A nanobody against an archaeal DUF424 family protein

The starting design was a nanobody of 112 residues, modelled with its CDRs against a largely nonpolar patch on a DUF424 family protein from Archaea.

Target sequence: MQKEKFIAWLKQFSHPVGHTIAACDLPLLGRTLTLNSNGKEISVNAGFYGGKKVTKDELIFHLKRGDFLNLIGQEVVTTAEEIGAAHKESKVFLSSENDEEVPHVQVYKMKI

Starting design: EVQLVESGGGLVQAGGSLRLSCVASGIDISNDILAWYRQPPGNERDWVATIIFDLTFYADSVKGRFTVSRDNAKNTLYLQMNSLEPEDTATYYCWDMVNKIWGQGTLVTVSS

This is the structural model for those sequences.
């Protein structure tokens, strides 16, 4: 069984209002992407996303624990949607230099 | 060089208003995790407000009176302070959690 592949970069931030998980697909770290809706450049900043490499199981563990999620890339966004941590309607799309479409989602989990 | 510079502090009468600014240089604060803290004379630094993505959060003591906002085009974090009370007297600091940088502070004095 091949279960130990890293699929993402992940960084955690703890602050008075909760725990933030920032994650991106491995190839995206350090890249600049363009938001399709308005052409704004979005940097996949290593200071925000570039903590440690994680497997899919590790990613799922953190996605379930985070109060705020900032996710960029097909692998991390699809994983969040699969486990119900993000709604499919919440994502926006970015473009790479090669016109590749890259999903991006930001989640705040409601506390009821 | 990465810097946060607060401004807008001063002397104001109770019931008055001030707007504080925190201008960032050397970093892009878009989609950063940013906060305001304050340090009353002779006391510890207390959390005031946080902005995460497009969401804002406030300490109970300032809810309904203070508003935090971000202008990404000006790379600036704001704190609008209304209905000021003498207990709001403090040095106000902006905090960038991603880059772990404090500003130098701006003094707010509220007189009765």
């Amino acid at each position: 069984m091949q279960k130990e592949k890293f699929i993402a970069w992940l960084k955690q931030f703890s602050h008075p209002v909760g725990h933030t998980i920032a994650a991106c697909d491995l190839p995206l770290l350090g890249r600049t992407l363009t938001l399709n809706s308005n052409g704004k450049e979005i940097s996949v900043n290593a200071g925000f996303y570039g903590g440690k490499k994680v497997t899919k199981d590790e990613l799922i563990f953190h996605l379930k624990r985070g109060d705020f999620l900032n996710l960029i890339g097909q692998e991390v966004v699809t994983t969040a949607e699969e486990i119900g941590a993000a709604h499919k309607e919440s994502k926006v799309f970015l473009s790479s230099e090669n016109d590749e479409e890259v999903p991006h989602v930001q989640v705040y989990k409601m506390k009821i | 060089e990465v810097q946060l510079v607060e401004s807008g502090g001063g002397l104001v009468q109770a019931g008055g208003s001030l707007r504080l600014s925190c201008v960032a240089s050397g970093i892009d604060i878009s989609n950063d995790i940013l906060a305001w803290y304050r340090q009353p004379p002779g006391n510890e630094r207390d959390w005031v407000a946080t902005i995460i993505f497009d969401l804002t959060f406030y300490a109970d003591s300032v809810k309904g009176r203070f508003t935090v906002s971000r202008d990404n085009a000006k790379n600036t974090l704001y704190l609008q302070m209304n209905s000021l009370e003498p207990e709001d007297t403090a040095t106000y600091y902006c905090w960038d959690m991603v880059n772990k940088i404090w500003g130098q502070g701006t003094l707010v004095t509220v007189s009765s």

Numbering runs sequentially along each chain rather than by an antibody scheme. In CDR1, Ile33 lay against the target's Phe13, Thr20 and Phe48. In CDR2, Ile52, Phe53, Leu55 and Phe57 spread over the target strands carrying Phe68 and Tyr108, while framework Trp47 met the target loop at Pro16 and Val17. In CDR3, Met97 and Val98 flanked target Phe13. Every structure and binding effect here was computed, not measured.

Each design was made from the best so far, the working design, and compared with it.

1. Once Phe57Trp, Met97Leu and Val98Met were introduced, the nanobody became a far weaker binder in the prediction. Phe57 had covered target Val17, Phe68 and Tyr108, Met97 had run along target residues 13 to 15, and Val98 had touched target Phe13 and Phe48. The new design could not be placed reliably. All three replacements were nonpolar, so altered shape was the likelier problem.

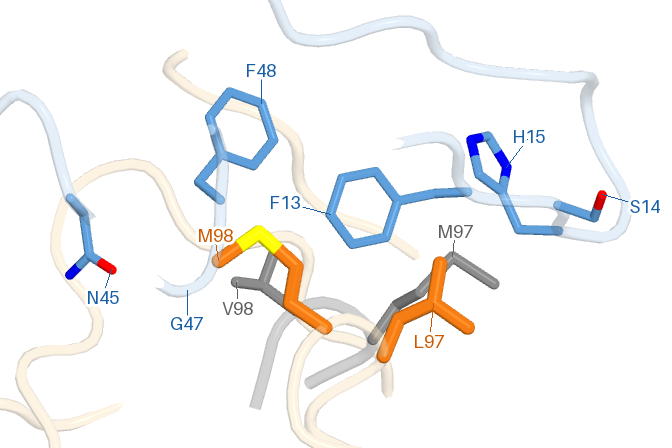
Val98Met and Met97Leu near target Phe13, His15 and Phe48, with old side chains gray, new ones orange and target residues blue. Only one of the repeated predictions is pictured each time, with dashes for its possible hydrogen bonds; some don't hold up in repeat predictions, and the text doesn't count them.

2. Phe57Asn, Met97Glu and Val98Leu probably left the binder holding the target far less tightly. No dependable pose emerged. Asparagine offers little to the hydrophobic patch that Phe57 had covered, but with both CDR3 contact residues also changed, the loss could not be pinned on it.

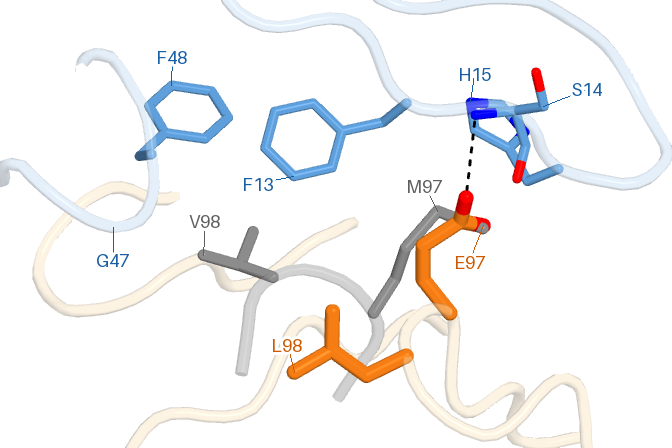
Met97Glu and Val98Leu with target Phe13, Ser14, His15 and Phe48.

3. The binder bearing Leu55Asn and Phe57Met was predicted to engage the target less tightly than the working design. Asn55 kept target Tyr108 but lost Phe68. Met57 still touched target Val17 and Phe68, but exchanged Tyr108 for Ile112. Thinner nonpolar cover over the two target rings may explain the decline.

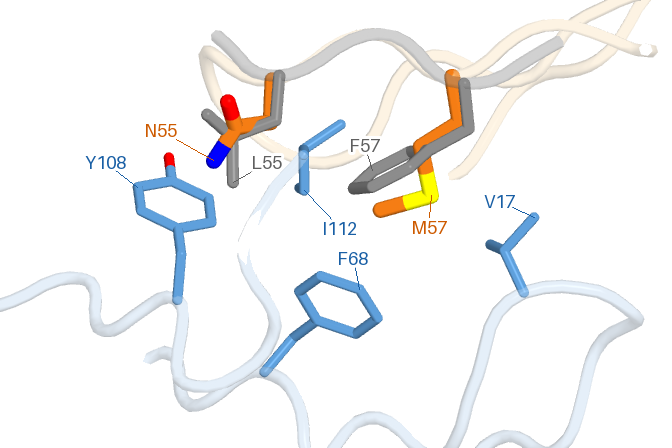
Phe57Met and Leu55Asn with target Val17, Phe68, Tyr108 and Ile112.

4. With Ile33Leu, Ile52Asp and Phe53Leu in place, modelled binding became far weaker. Ile52 had rested on target His15 and Phe68, and Phe53 on target Leu69, Asn70 and Gln106. The new placement was uncertain. Burying a carboxylate against an aromatic face is usually costly, making Asp52 a plausible suspect among the three.

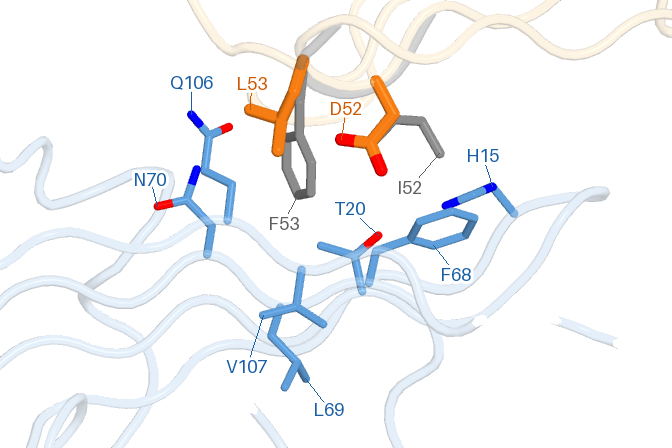
Phe53Leu and Ile52Asp, laid onto the earlier design's pose, with target His15, Phe68, Leu69 and Gln106.

5. Asn31Ser, Phe53Arg and Val98Ala were expected to leave the binder attached much less tightly. Asn31, in CDR1, had only grazed target Ile42 and Phe48, so the other changes seemed more consequential. Arginine brought a charge to position 53, and alanine offered less surface to target Phe13 and Phe48. Without a trustworthy pose, this remained inference.

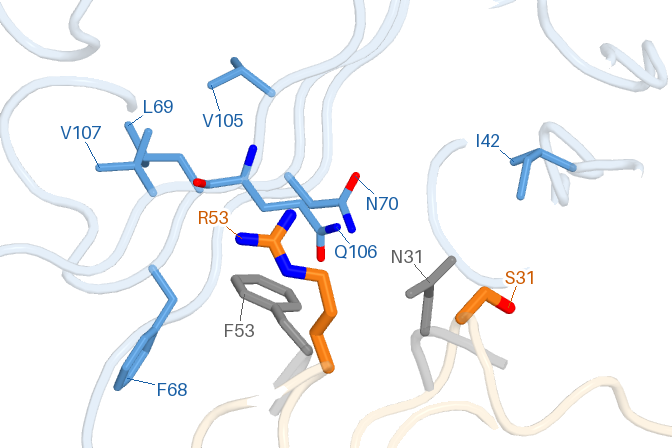
Phe53Arg and Asn31Ser, laid onto the earlier design's pose, with target Ile42, Leu69, Asn70 and Gln106.

6. The design carrying Ser30Arg, Phe57Tyr and Val98Ile engaged the target far less tightly than the working design in the model. Ser30, in CDR1, had made no steady contact, and the other changes added only a hydroxyl and a methylene. Still, no convincing complex formed, and the old contacts did not explain so large a drop.

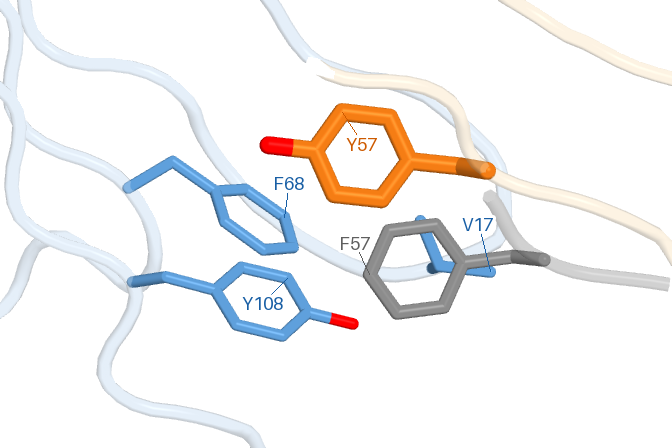
Phe57Tyr with target Val17, Phe68 and Tyr108.

7. Once Phe53Thr and Phe57Tyr were made, the nanobody became a weaker predicted binder. Its position on the target was unresolved. Threonine may have been too short to reach target Leu69, Asn70 and Gln106 as the ring had, though the hydroxyl at 57 could also have contributed.

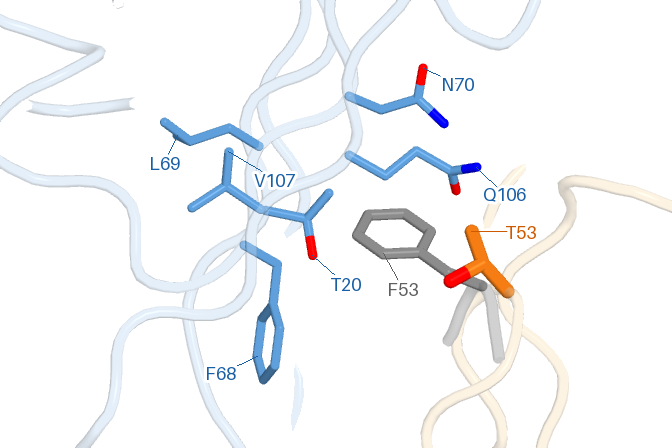
Phe53Thr, laid onto the earlier design's pose, with target Leu69, Asn70 and Gln106.

8. Asp32Asn, Phe53Tyr and Met97Glu probably left the binder gripping the target far more tightly. Tyr53 kept target Gln106, now lay against Phe68, and hydrogen-bonded to the target backbone at Leu69 and Val107. Glu97 retained target Phe13 and His15 but not Ser14, and position 32 in CDR1 still made no steady contact. Binder Ile33 traded target Phe48 for His15, and binder Thr50 gained target Val17. The hydrogen bonds were an attractive explanation, though no change was isolated. All three were carried forward into the new working design.

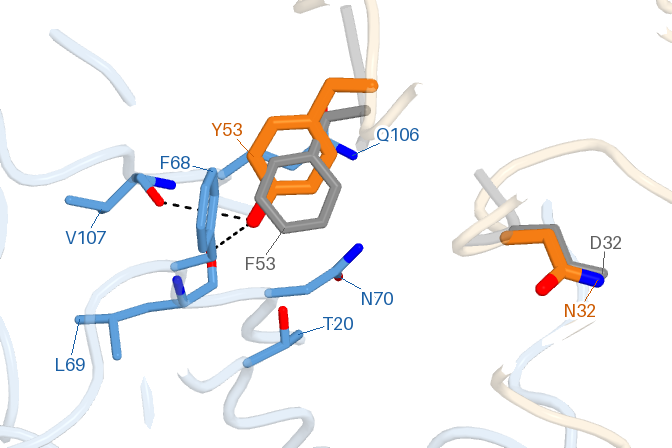
Phe53Tyr and Asp32Asn with target Phe68, Leu69, Gln106 and Val107.

9. The binder bearing Ile33Met and Tyr53Asp was computed to hold the target far less tightly than the working design. It had no well-defined pose. Aspartate probably could neither cover target Phe68 nor reach the backbone as tyrosine had, and methionine may have fitted differently among target Phe13, His15 and Thr20.

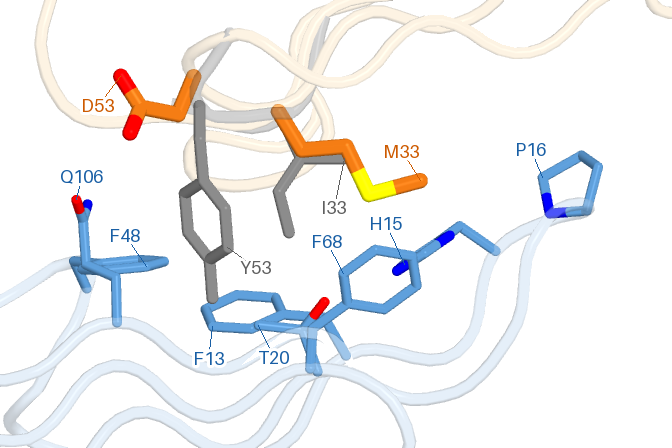
Ile33Met and Tyr53Asp, laid onto the earlier design's pose, with target Phe13, His15, Phe68 and Gln106.

10. After Tyr53His and Phe57Tyr, predicted binding became weaker. His53 touched only target Tyr108, giving up Phe68, Gln106 and the backbone hydrogen bonds. Tyr57 held target Val17 and Phe68 but lost Tyr108. The smaller, more polar ring at 53 apparently filled its site less well, although either change could have mattered.

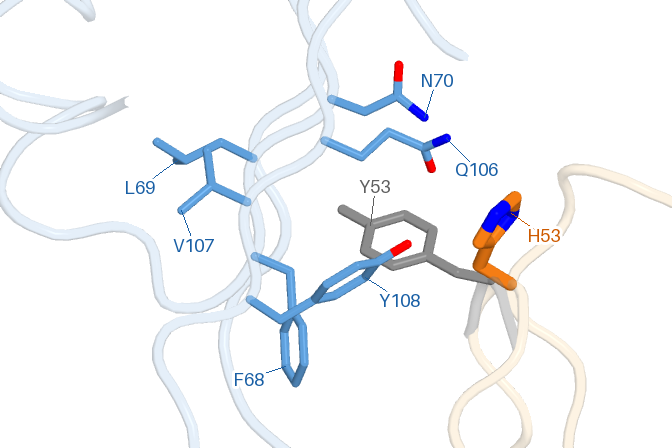
Tyr53His with target Phe68, Leu69, Gln106, Val107 and Tyr108.

11. Ile33Trp, Leu55Val and Phe57Met most likely left the binder much more loosely attached. The model could not settle on a complex. An indole may have been too large for the space Ile33 occupied beside target Phe13, His15 and Thr20, while the other changes shrank the side chains that had covered target Tyr108.

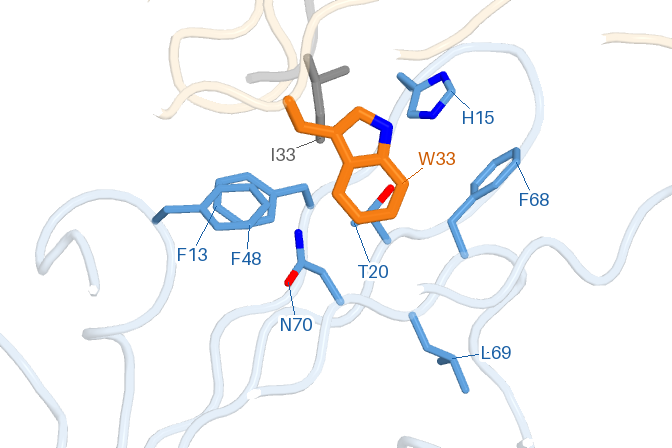
Ile33Trp with target Phe13, His15, Thr20 and Phe48.

12. The design with Ile33Leu and Tyr53Phe was predicted to engage the target far less tightly than the working design. Leu33 lost target Thr20. Phe53, unable to make the tyrosine's hydrogen bonds, left target Phe68 for Thr20, Phe48 and Asn70 while keeping Gln106. Binder Thr50 lost target Val17 and binder Phe57 lost target Tyr108. New contacts from binder Ile52 to target His15 and binder Val98 to target Gly47 evidently did not compensate.

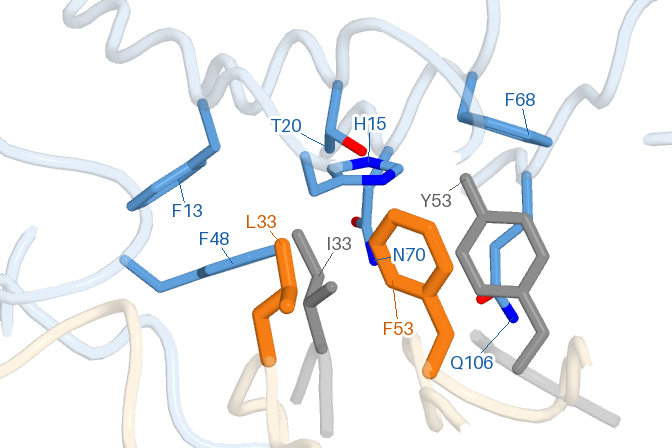
Tyr53Phe and Ile33Leu with target Thr20, Phe48, Phe68, Asn70 and Gln106.

13. Once Ile33Val, Ile52Tyr and Leu55Lys were introduced, the nanobody became a far weaker binder by computation. No credible arrangement was found. Valine removed a carbon from the contact with target Phe13, His15 and Thr20, tyrosine added bulk beside target Phe68, and lysine put a charge near target Tyr108. Any of these could have unsettled the fit.

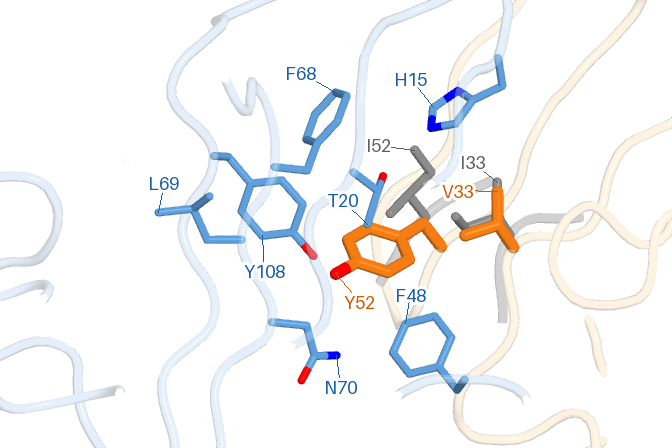
Ile52Tyr and Ile33Val with target His15, Thr20, Phe48 and Phe68.

14. Tyr53Gln, Phe57Tyr and Glu97Met probably left the binder holding the target far less tightly. Gln53 hydrogen-bonded to target Gln106 and Tyr108, but lost Phe68 and the backbone bonds to Leu69 and Val107. Tyr57 again lacked target Tyr108, and binder Thr50 lost target Val17. Met97 regained target Ser14, and binder Ile33, Ile52 and Val98 each extended their contacts. Hydrogen bonding at 53 was apparently not enough in this combination.

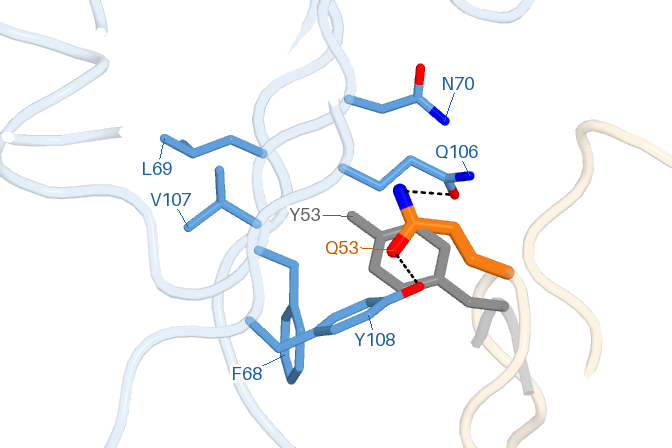
Tyr53Gln with target Phe68, Gln106, Val107 and Tyr108.

15. The binder bearing Ile52Leu, Tyr53Phe and Val98Ile was expected to engage the target far less tightly than the working design. Leu52 kept target Phe68, Ile98 added target Gly47, and binder Ile33 regained target Phe48. Phe53 lay against target Phe48, Asn70 and Tyr108, without Phe68, Gln106 or the backbone bonds. That shift was the most visible difference, but need not have been the cause.

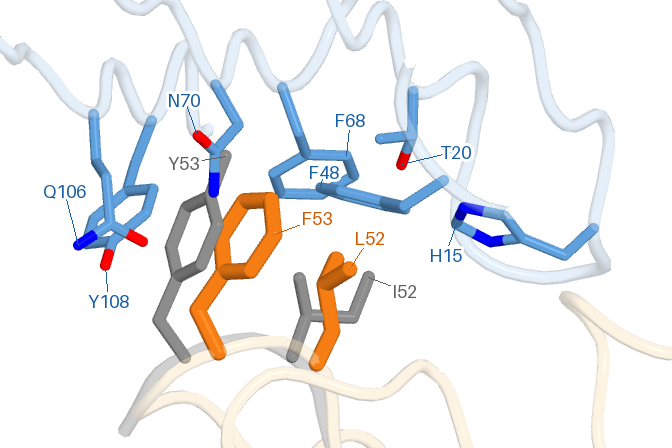
Tyr53Phe and Ile52Leu with target Phe48, Phe68, Asn70 and Tyr108.

16. With Thr50Asn and Tyr53Met introduced, the nanobody became a tighter binder in the prediction. Asn50, in CDR2, kept the contact with target Val17. Met53 gave up the hydrogen bonds but lay along target Phe68, Gln106, Val107 and Tyr108. Binder Ile33 regained target Phe48, and binder Ile52 added target His15 and Val17. A flexible nonpolar chain may have let the whole surface seat more closely, so backbone hydrogen bonds appeared dispensable. The two changes were not separated, and both entered the working design.

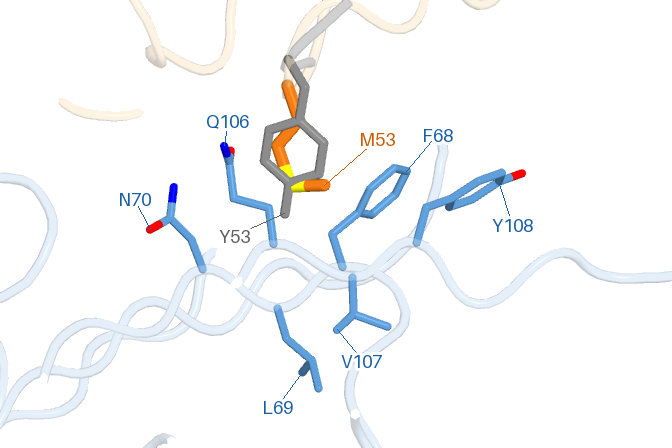
Tyr53Met with target Phe68, Gln106, Val107 and Tyr108.

17. Ile52Lys, Met53Asn and Val98Tyr in all likelihood left the binder far less tightly bound. Its pose was indeterminate. Lysine brought a charge to the site between target His15, Val17 and Phe68, asparagine lacked methionine's nonpolar reach, and tyrosine may have crowded target Phe13 and Phe48.

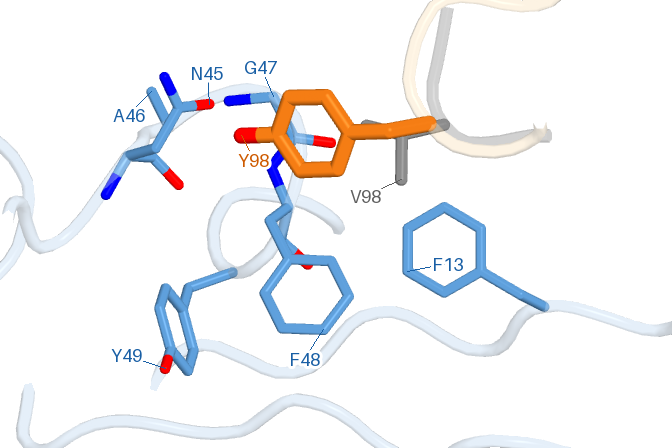
Val98Tyr, laid onto the earlier design's pose, with target Phe13, Gly47 and Phe48.

18. The design carrying Ile52Leu and Val98Ile was computed to engage the target far less tightly than the working design. Leu52 kept target His15 and Phe68 but lost Val17, as did binder Asn50, while Ile98 added target Gly47. These modest shifts hardly explained the size of the loss, which suggested a sensitivity to exact shape. The same pair could therefore have accounted for design 15.

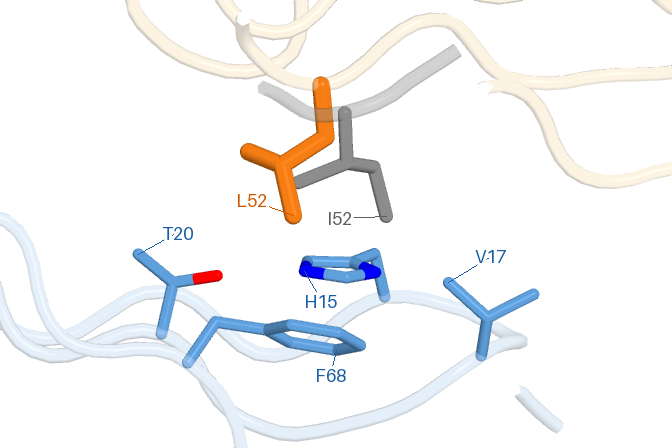
Ile52Leu with target His15, Val17, Thr20 and Phe68.

Design 16 was the best overall. It carried Asp32Asn, Thr50Asn, Phe53Met and Met97Glu relative to the start, had a confidently modelled interface, and was predicted to bind far more tightly than the starting design.

Final design: EVQLVESGGGLVQAGGSLRLSCVASGIDISNNILAWYRQPPGNERDWVANIIMDLTFYADSVKGRFTVSRDNAKNTLYLQMNSLEPEDTATYYCWDEVNKIWGQGTLVTVSS

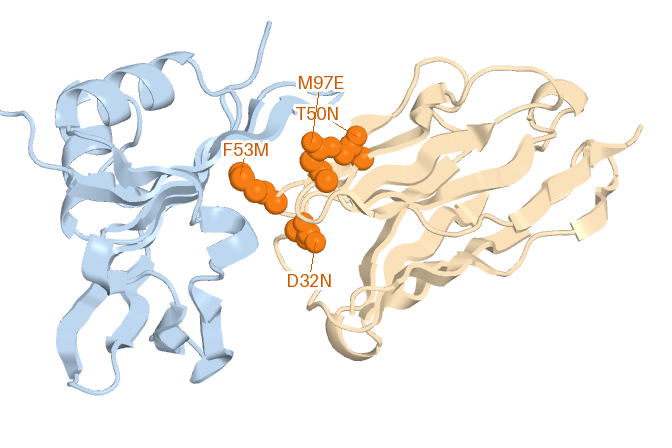
The final complex, with the target pale blue, the binder pale orange and side chains that differ from the start as orange spheres.

For this target, the predictions favored a closely fitted, mostly nonpolar surface. At binder position 53, they preferred a long, uncharged side chain lying against target Phe68 and Gln106, either methionine reaching along to Val107 and Tyr108 or tyrosine bonding to the backbone. Designs with short, charged or more polar residues there did worse.

Around it, they favored compact, beta-branched side chains: Ile33 against target Phe13, His15, Thr20 and Phe48, Ile52 against target His15, Val17 and Phe68, and Val98 against target Phe13 and Phe48. Binder Leu55 and Phe57 supplied hydrophobic cover for target Tyr108, and binder Trp47, never varied, covered target Pro16 and Val17. Polar residues were accommodated at binder positions 32, 50 and 97.

The predictions argued against extra bulk at 33, 52 or 98, charge at 52, 53 or 55, and replacing Phe57, even with tyrosine. Every design had several changes, so these preferences are inferences from combinations, but even conservative swaps among the branched residues deserve caution.